# Mutating a minibinder against a Sphingopyxis MPN domain protein

The target is an MPN domain-containing protein from Sphingopyxis, possibly just one domain of it. The binder is a 65-residue helical miniprotein. All structures and binding effects here come from computation, not measurement.

Target sequence: MAGLREQSARSPVHAGDSRLHDYLLIQLNDAPTERLHAIFVDSVSDYIADEQIADGTITHVSASLRALLAHAFEAEAHGVILAHNHPSGSSEPSAADEAFTAKIGGLLAAVDIRLHDHLIVGGGRVVSMRARGLL

Starting design: RKNRNSSKFQKFIKLLIYYEKLKKNKGDEDTDDEIMEVIKEIVEEKAKEYDPEDIKEMKKEFKKR

Backbone model:
Amino acid sequence: MAGLREQSARSPVHAGDSRLHDYLLIQLNDAPTERLHAIFVDSVSDYIADEQIADGTITHVSASLRALLAHAFEAEAHGVILAHNHPSGSSEPSAADEAFTAKIGGLLAAVDIRLHDHLIVGGGRVVSMRARGLL
Amino acid sequence: RKNRNSSKFQKFIKLLIYYEKLKKNKGDEDTDDEIMEVIKEIVEEKAKEYDPEDIKEMKKEFKKR
Repeated sequence: MAGLREQSARSPVHAGDSRLHDYLLIQLNDAPTERLHAIFVDSVSDYIADEQIADGTITHVSASLRALLAHAFEAEAHGVILAHNHPSGSSEPSAADEAFTAKIGGLLAAVDIRLHDHLIVGGGRVVSMRARGLL
Repeated sequence: RKNRNSSKFQKFIKLLIYYEKLKKNKGDEDTDDEIMEVIKEIVEEKAKEYDPEDIKEMKKEFKKR
């Protein structure tokens, strides 16, 4: 059966899922500040929870890291999808986005949590850093 | 919550070991001691949830000889 894009019970969450992109557009696209959001999944990528990690002060990397780890441990996550917006309307990953993503990915890997992707929201678009080869 | 199985404890120990490695390599790419301080704070907070002797024992289990 070719229709594996949408699954019913115990639906896995993929970074390319259009429902996830629609949700992220609603939450992030028109936000007046940078917001960092995390989607936590289990070992088979089933959804566990999602949380706003930072708002208005995402440039404080240490605060974002503390919140992310706290939520990931509480959820007993096996994987994380990150997303954030650029209030400018750009969906292009910046060098700062790349550096932040690398640090987070390394830390998560050290505690056996996979960083599945980092999605950039802006201008009505969602851009995958993994699809850009930046993971 | 705190009566979770050993998987949360093992993740804590892995974070602790990772922190200790960062301390040993402090001169490398560390342009921001702030990240190190966050990890330290998390490790110290979580350590209060566990018996110090259990922490020592599990660290030895993860540090293969």

The starting design rests on the target through two helices. On binder helix 1, Lys8 lies against target Glu76, Lys11 against target Phe73, and Leu15 between target Phe73 and Val111. Binder Lys14 touches target Val111 and forms a salt bridge with target Asp112, while binder Tyr18 covers target Leu107 and Ala110.

On binder helix 2, Ile35 meets target Lys103, Val38 sits among target Ser62, Leu65 and Arg66, and Ile39 reaches target Leu107. Binder Glu41 pairs with target Arg66, and binder Ile42 leans on target Arg66 and Leu69. This design is the first baseline.

## 1. Ser7 to Leu, Lys14 to Arg, Lys46 to Leu

Together, these mutations are predicted to be advantageous. Binder Ser7 and Lys46 only graze target Glu76 and Phe73, respectively, whereas the leucines pack against them. Binder Arg14 stays on target Val111 and Asp112 without the salt bridge, and binder Lys11 gains a hydrogen bond to that aspartate's backbone. Added nonpolar packing is a plausible cause, though no mutation is isolated. All three enter the baseline.

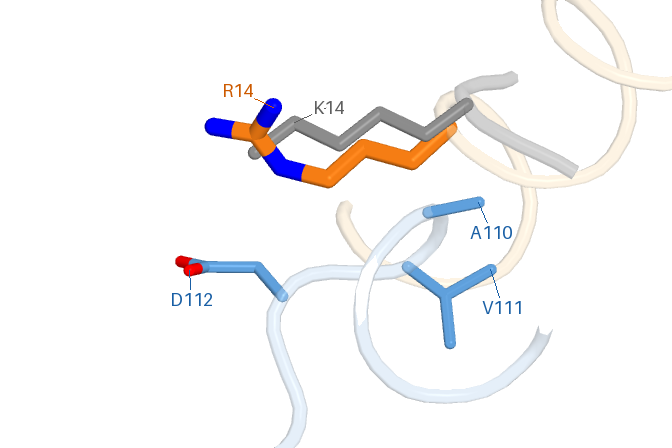
Binder Lys14 to Arg beside target Ala110, Val111 and Asp112, with the old side chain gray, the new one orange and target residues blue. Dashes in these pictures mark polar contacts in a single prediction; the description keeps to bonds found in a majority of the models.

## 2. Leu7 to His, Glu41 to Tyr

The pair is predicted to be damaging. Binder His7 keeps contact with target Glu76, touches target His78 and hydrogen bonds to the backbone of target Ala77. Binder Tyr41 lies against target Arg66 but cannot form glutamate's salt bridge. Elsewhere, binder Tyr18 leaves target Leu107, and binder Glu34 loses a hydrogen bond to target Ser62. The losses may outweigh the gains, and the baseline stands.

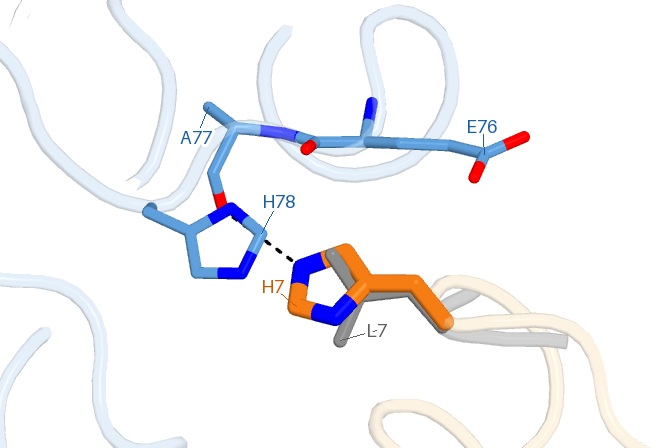
Binder Leu7 to His, with target Glu76, Ala77 and His78.

## 3. Tyr18 to Trp, Ile39 to Val, Leu46 to Lys

A damaging effect is predicted for this variant, so it is dropped. Binder Trp18 still covers target Leu107 and Ala110, and binder Val39 still reaches target Leu107. The restored Lys46 of the binder, however, hardly meets target Phe73, although binder Lys8 gains contact with target Glu76. Poorer coverage of the aromatic ring is the most visible suspect, but the other mutations may contribute.

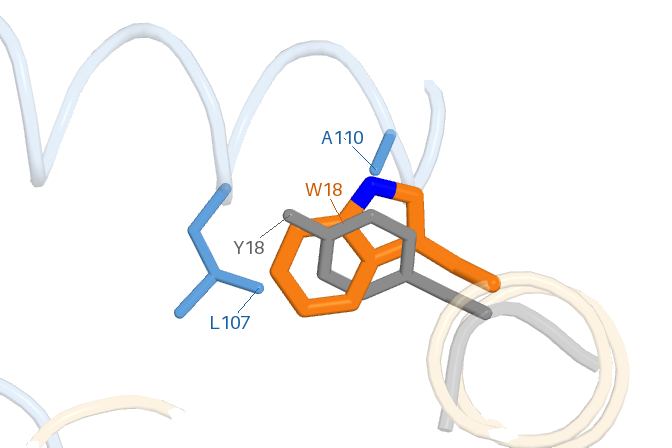
Binder Tyr18 to Trp, next to target Leu107 and Ala110.

## 4. Lys11 to Ser

This single mutation is predicted to be advantageous. Binder Lys11 touches target Phe73 and Ile113, hydrogen bonds to the backbone of target Val111 and Asp112, and forms a salt bridge with the latter. Serine keeps only the contact with target Phe73. In exchange, binder Lys8 gains a backbone hydrogen bond with target Glu76, and binder Arg14 takes over the salt bridge.

A small side chain may let helix 1 settle better, so a residue with many contacts is not necessarily the best occupant of its position. Ser11 joins the baseline.

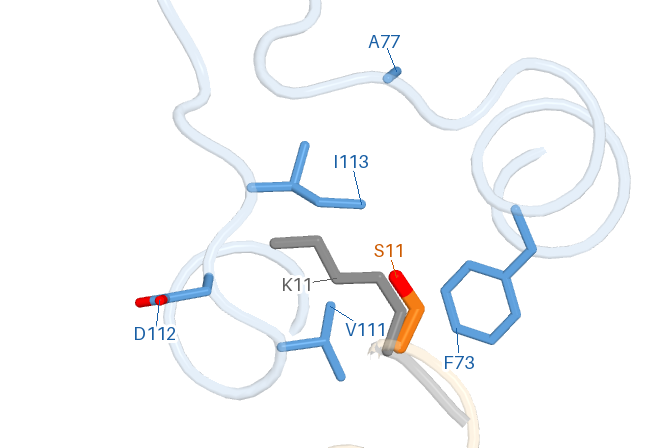
Binder Lys11 to Ser, among target Phe73, Ala77, Val111, Asp112 and Ile113.

## 5. Ser6 to His, Asp32 to Tyr

These two loop mutations are predicted to be severely damaging. Binder Asp32 has a salt bridge with target Lys103 and binder Ser6 skims target Glu76, but neither replacement holds a steady contact. Binder Thr31 now meets target Lys103, while binder Leu7 leaves target His78 and binder Lys8 loses its backbone hydrogen bond. Removing the charge pair may matter, but its effect cannot be separated from that of the other mutation. Neither is kept.

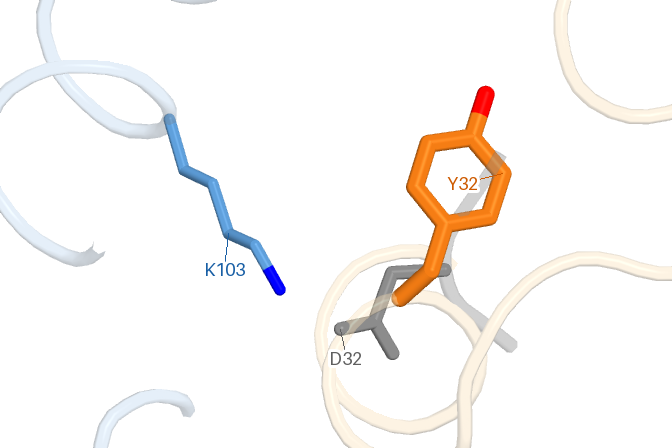
Binder Asp32 to Tyr, shown with target Lys103.

## 6. Arg65 to Met

The mutation is predicted to be tolerated, with essentially no change. This is the binder's last residue, and neither side chain stays in contact with the target. The baseline keeps arginine.

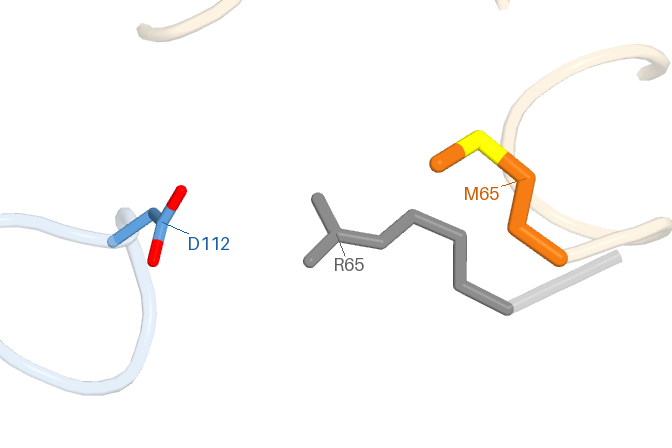
Binder Arg65 to Met, with target Asp112 in view.

## 7. Leu46 to Arg

Arginine here is predicted to be damaging. It still lies against target Phe73, but binder Asp32 loses its salt bridge to target Lys103 and binder Ile39 leaves target Leu107. Binder Lys8 trades its backbone hydrogen bond with target Glu76 for simple packing. Along with the lysine in variant 3, this suggests that a long, charged side chain seats the binder less well than leucine, which stays.

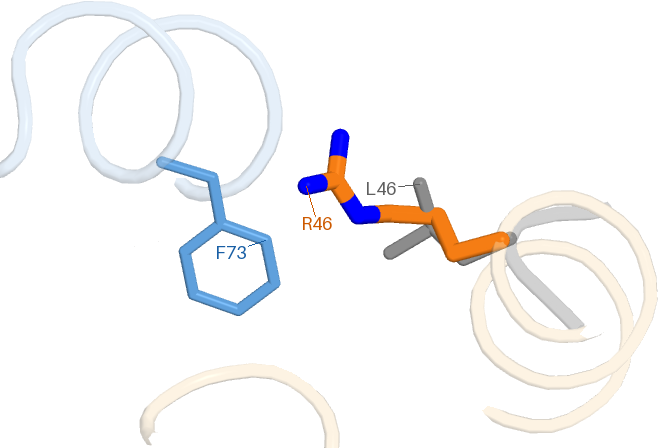
Binder Leu46 to Arg, beside target Phe73.

## 8. Arg14 to His, Ile35 to Phe

The prediction for this pair is strongly damaging, and the baseline is unchanged. Binder His14 remains on target Val111 and Asp112 but lacks the salt bridge. Binder Ile35 fits among target Val61, Leu65 and Lys103, whereas phenylalanine meets only the leucine. Binder Ile39 also loses target Leu107, and binder Lys8 loses both target Phe73 and its backbone hydrogen bond. The rigid ring may be too bulky for its site, although the histidine could share responsibility.

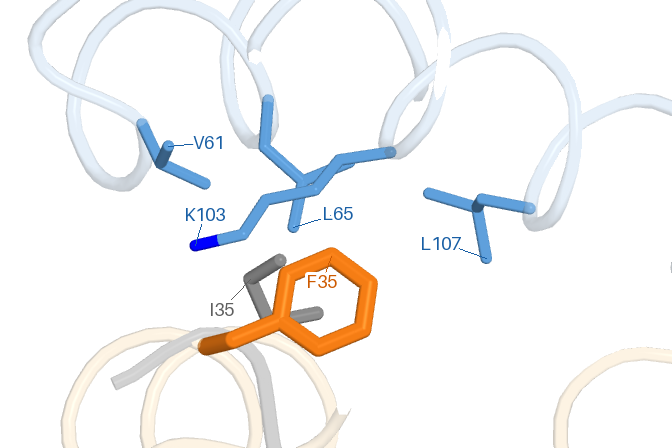
Binder Ile35 to Phe, with target Val61, Leu65, Lys103 and Leu107.

## 9. Lys8 to Tyr, Leu15 to Ile, Glu34 to Val

This combination is predicted to be severely damaging and is discarded. In the baseline, binder Lys8 touches target Phe73, pairs with target Glu74 and has a backbone hydrogen bond with target Glu76. Binder Leu15 sits among target Leu69, Phe73 and Val111, and binder Glu34 hydrogen bonds to target Ser62. The variant cannot be placed reliably on the target, so its contacts are unknown. Disturbing three anchoring positions at once may be too much.

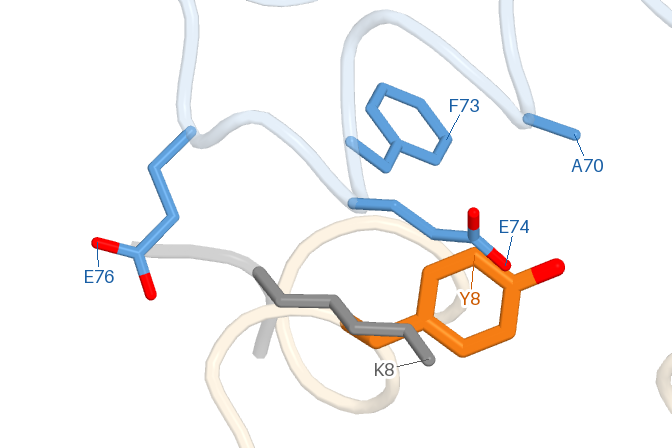
Binder Lys8 to Tyr, shown with target Ala70, Phe73, Glu74 and Glu76.

## 10. Arg14 to Leu, Ile42 to Val

The two mutations are jointly predicted to be advantageous. Binder Leu14 gives up the salt bridge but still lies on target Val111 and Asp112. Binder Ile42 rests on target Leu69, while the shorter valine only brushes it and target Arg66. Binder Leu7 gains a backbone hydrogen bond with target Glu76, and binder Ile35 loses target Val61.

Leucine may suit the nonpolar surface of target Val111, or valine may give the helices room to adjust. The variant does not distinguish these ideas, and both mutations are carried forward.

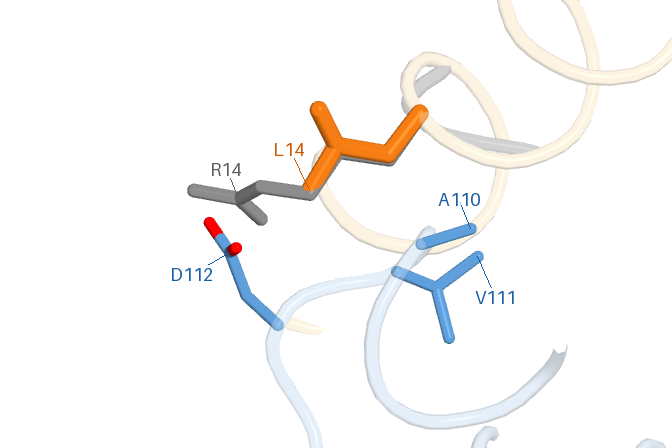
Binder Arg14 to Leu, near target Ala110, Val111 and Asp112.

## 11. Glu57 to Tyr

A neutral result is predicted. The position is on binder helix 3, where neither glutamate nor tyrosine makes a lasting contact with the target, which probably explains the indifference. The mutation is not adopted.

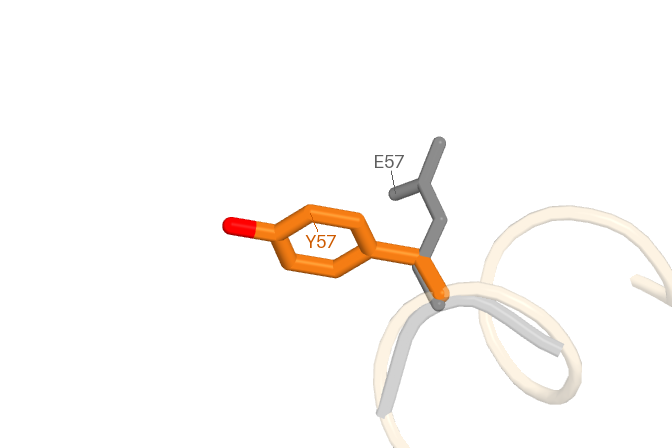
Binder Glu57 to Tyr, with no target residue near enough to draw.

## 12. Glu41 to Asp

Shortening this acid is predicted to be tolerated, without a clear gain. Binder Asp41 preserves the salt bridge to target Arg66 and also packs against it, while binder Lys8 picks up packing with target Glu76. Charge seems to matter more than length here, consistent with the uncharged tyrosine in variant 2. Glutamate remains in the baseline.

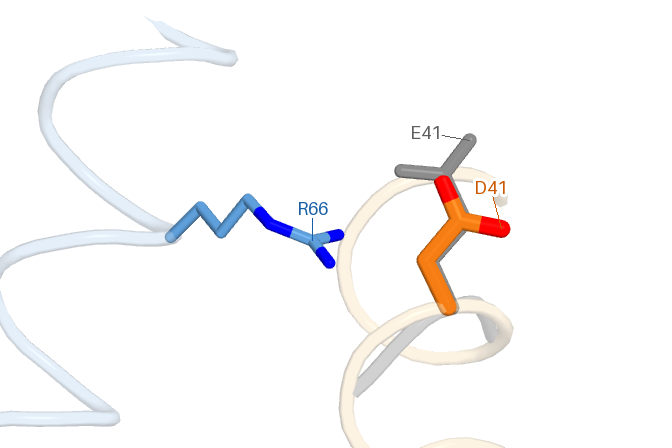
Binder Glu41 to Asp, beside target Arg66.

## 13. Phe12 to Leu

On its own, this mutation is predicted to be damaging. Binder Phe12 makes only glancing contact with target Phe73, and leucine makes no steady contact. Binder Val42 gains target Phe73, but binder Leu7 and Lys8 both lose their backbone hydrogen bonds with target Glu76. The binder's phenylalanine may act indirectly by holding helix 1 in position, and it is retained.

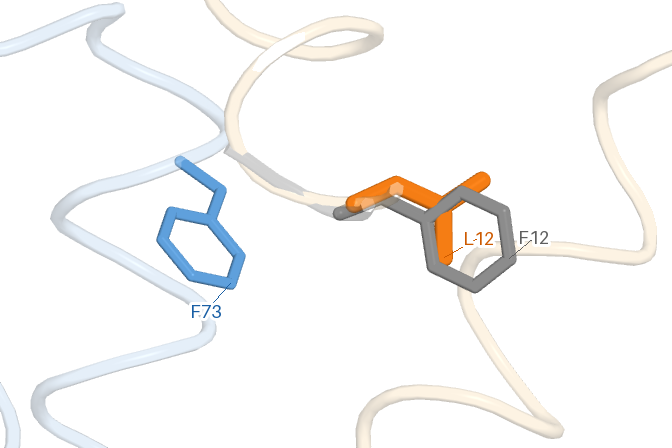
Binder Phe12 to Leu, with target Phe73.

## 14. Glu53 to Asp, Glu57 to Tyr, Phe62 to Val

As a set, these mutations are predicted to be tolerated, leaving the variant level with the baseline. All lie on binder helix 3 and have no persistent target contact before or after. None is carried forward.

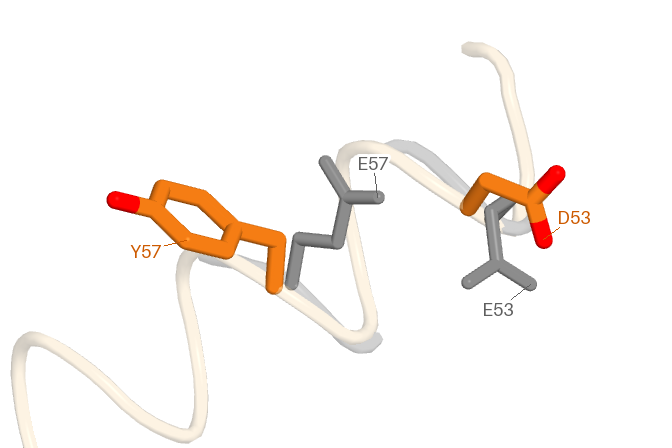
Binder Glu53 to Asp and Glu57 to Tyr, with no target residue close enough to show.

## 15. Lys8 to Met, Val38 to Asp

This variant is predicted to be strongly damaging. Binder Met8 keeps target Phe73 but loses the salt bridge with target Glu74 and the backbone hydrogen bond with target Glu76. Binder Asp38 stays on target Ser62 and Leu65 and bonds to the serine's backbone, yet leaves target Arg66. Binder Leu7 and Glu34 lose their hydrogen bonds too.

Binder Leu15 and Val42 gain packing around target Leu69, apparently too little to compensate. Both the missing charge pair and an acid pressed against a leucine are plausible costs. The baseline holds.

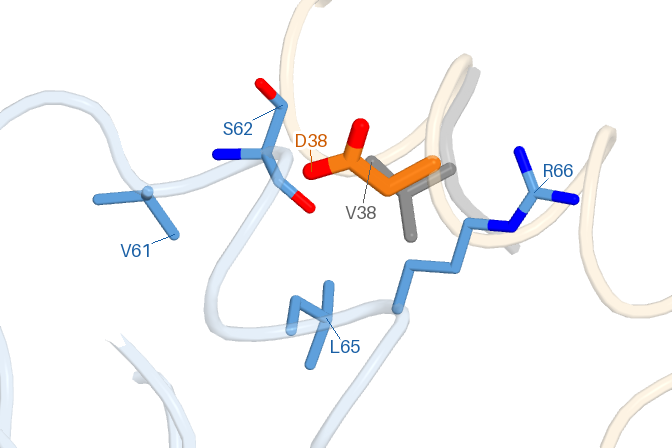
Binder Val38 to Asp, among target Val61, Ser62, Leu65 and Arg66.

## 16. Phe12 to Leu, Lys64 to Ala

The predicted effect is damaging, and neither mutation is kept. As in variant 13, binder Leu12 loses the light touch on target Phe73, binder Val42 meets that ring, and binder Leu7 loses its backbone hydrogen bond. Binder position 64 has no steady target contact either way. Since Phe12 to Leu is unfavorable alone, it probably accounts for this result.

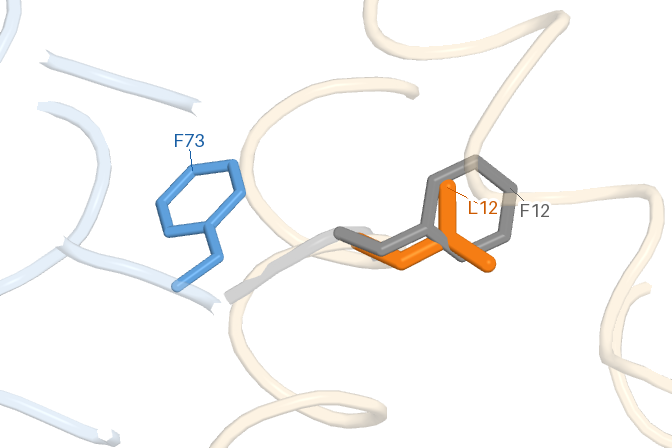
Binder Phe12 to Leu, shown next to target Phe73.

## 17. Pro52 to Asp

Replacing the proline is predicted to be neutral. Neither residue at this position on binder helix 3 engages the target, and the baseline stays as it is.

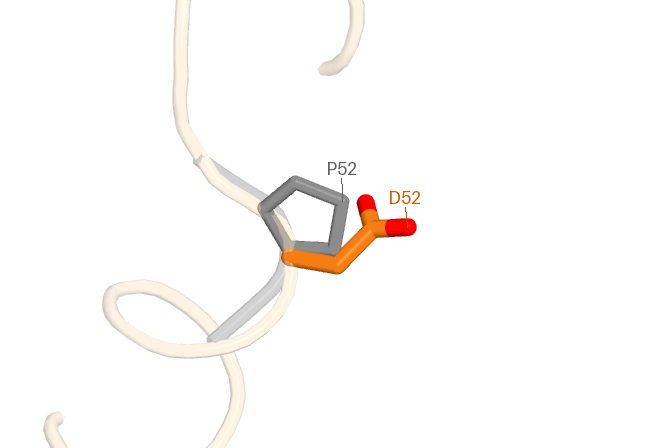
Binder Pro52 to Asp, with no target residue within drawing range.

## The final design and what the target wants

The best design is variant 10, which is predicted to bind far better than the start, with a confidently modelled interface. Relative to the start, it carries Ser7 to Leu, Lys11 to Ser, Lys14 to Leu, Ile42 to Val and Lys46 to Leu.

Final design: RKNRNSLKFQSFILLLIYYEKLKKNKGDEDTDDEIMEVIKEVVEELAKEYDPEDIKEMKKEFKKR

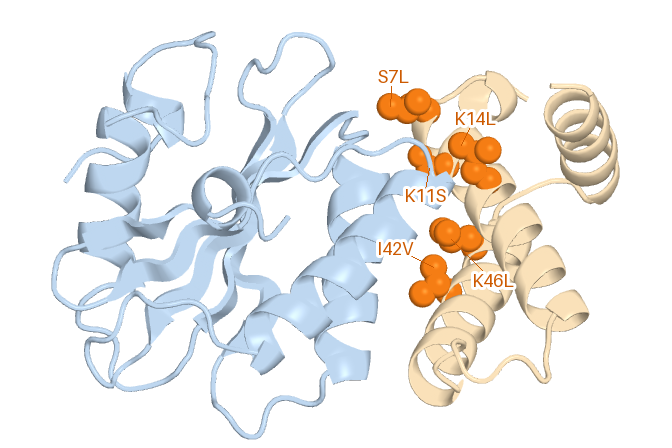
The final complex, with the target pale blue, the binder pale orange and side chains that differ from the start as orange spheres.

The predictions favor a largely nonpolar face spread across two binder helices. Binder Leu15 and Leu46 cover target Phe73, binder Leu14 and Leu15 meet target Val111, and binder Tyr18 and Ile39 cover target Leu107. Branched aliphatic residues at binder positions 35 and 38 suit the surface around target Leu65. Near the start of binder helix 1, the favored arrangement is leucine at 7, a small residue at 11 and phenylalanine at 12, which appears to support backbone hydrogen bonding with target Glu76.

Around this face, the predictions favor complementary polar groups: binder Lys8 for target Glu74, binder Asp32 for target Lys103, binder Glu34 for target Ser62, and either acid at binder position 41 for target Arg66. A salt bridge to target Asp112 appears dispensable, and the mutations confined to binder helix 3 or the last residue change little.

The clearest things to avoid in the binder are arginine at 46 and leucine at 12, each predicted to be damaging alone. An aromatic ring at 35, an acid at 38 and loss of the charges at 8, 32, 34 or 41 also look unfavorable, although that evidence comes only from combined mutations.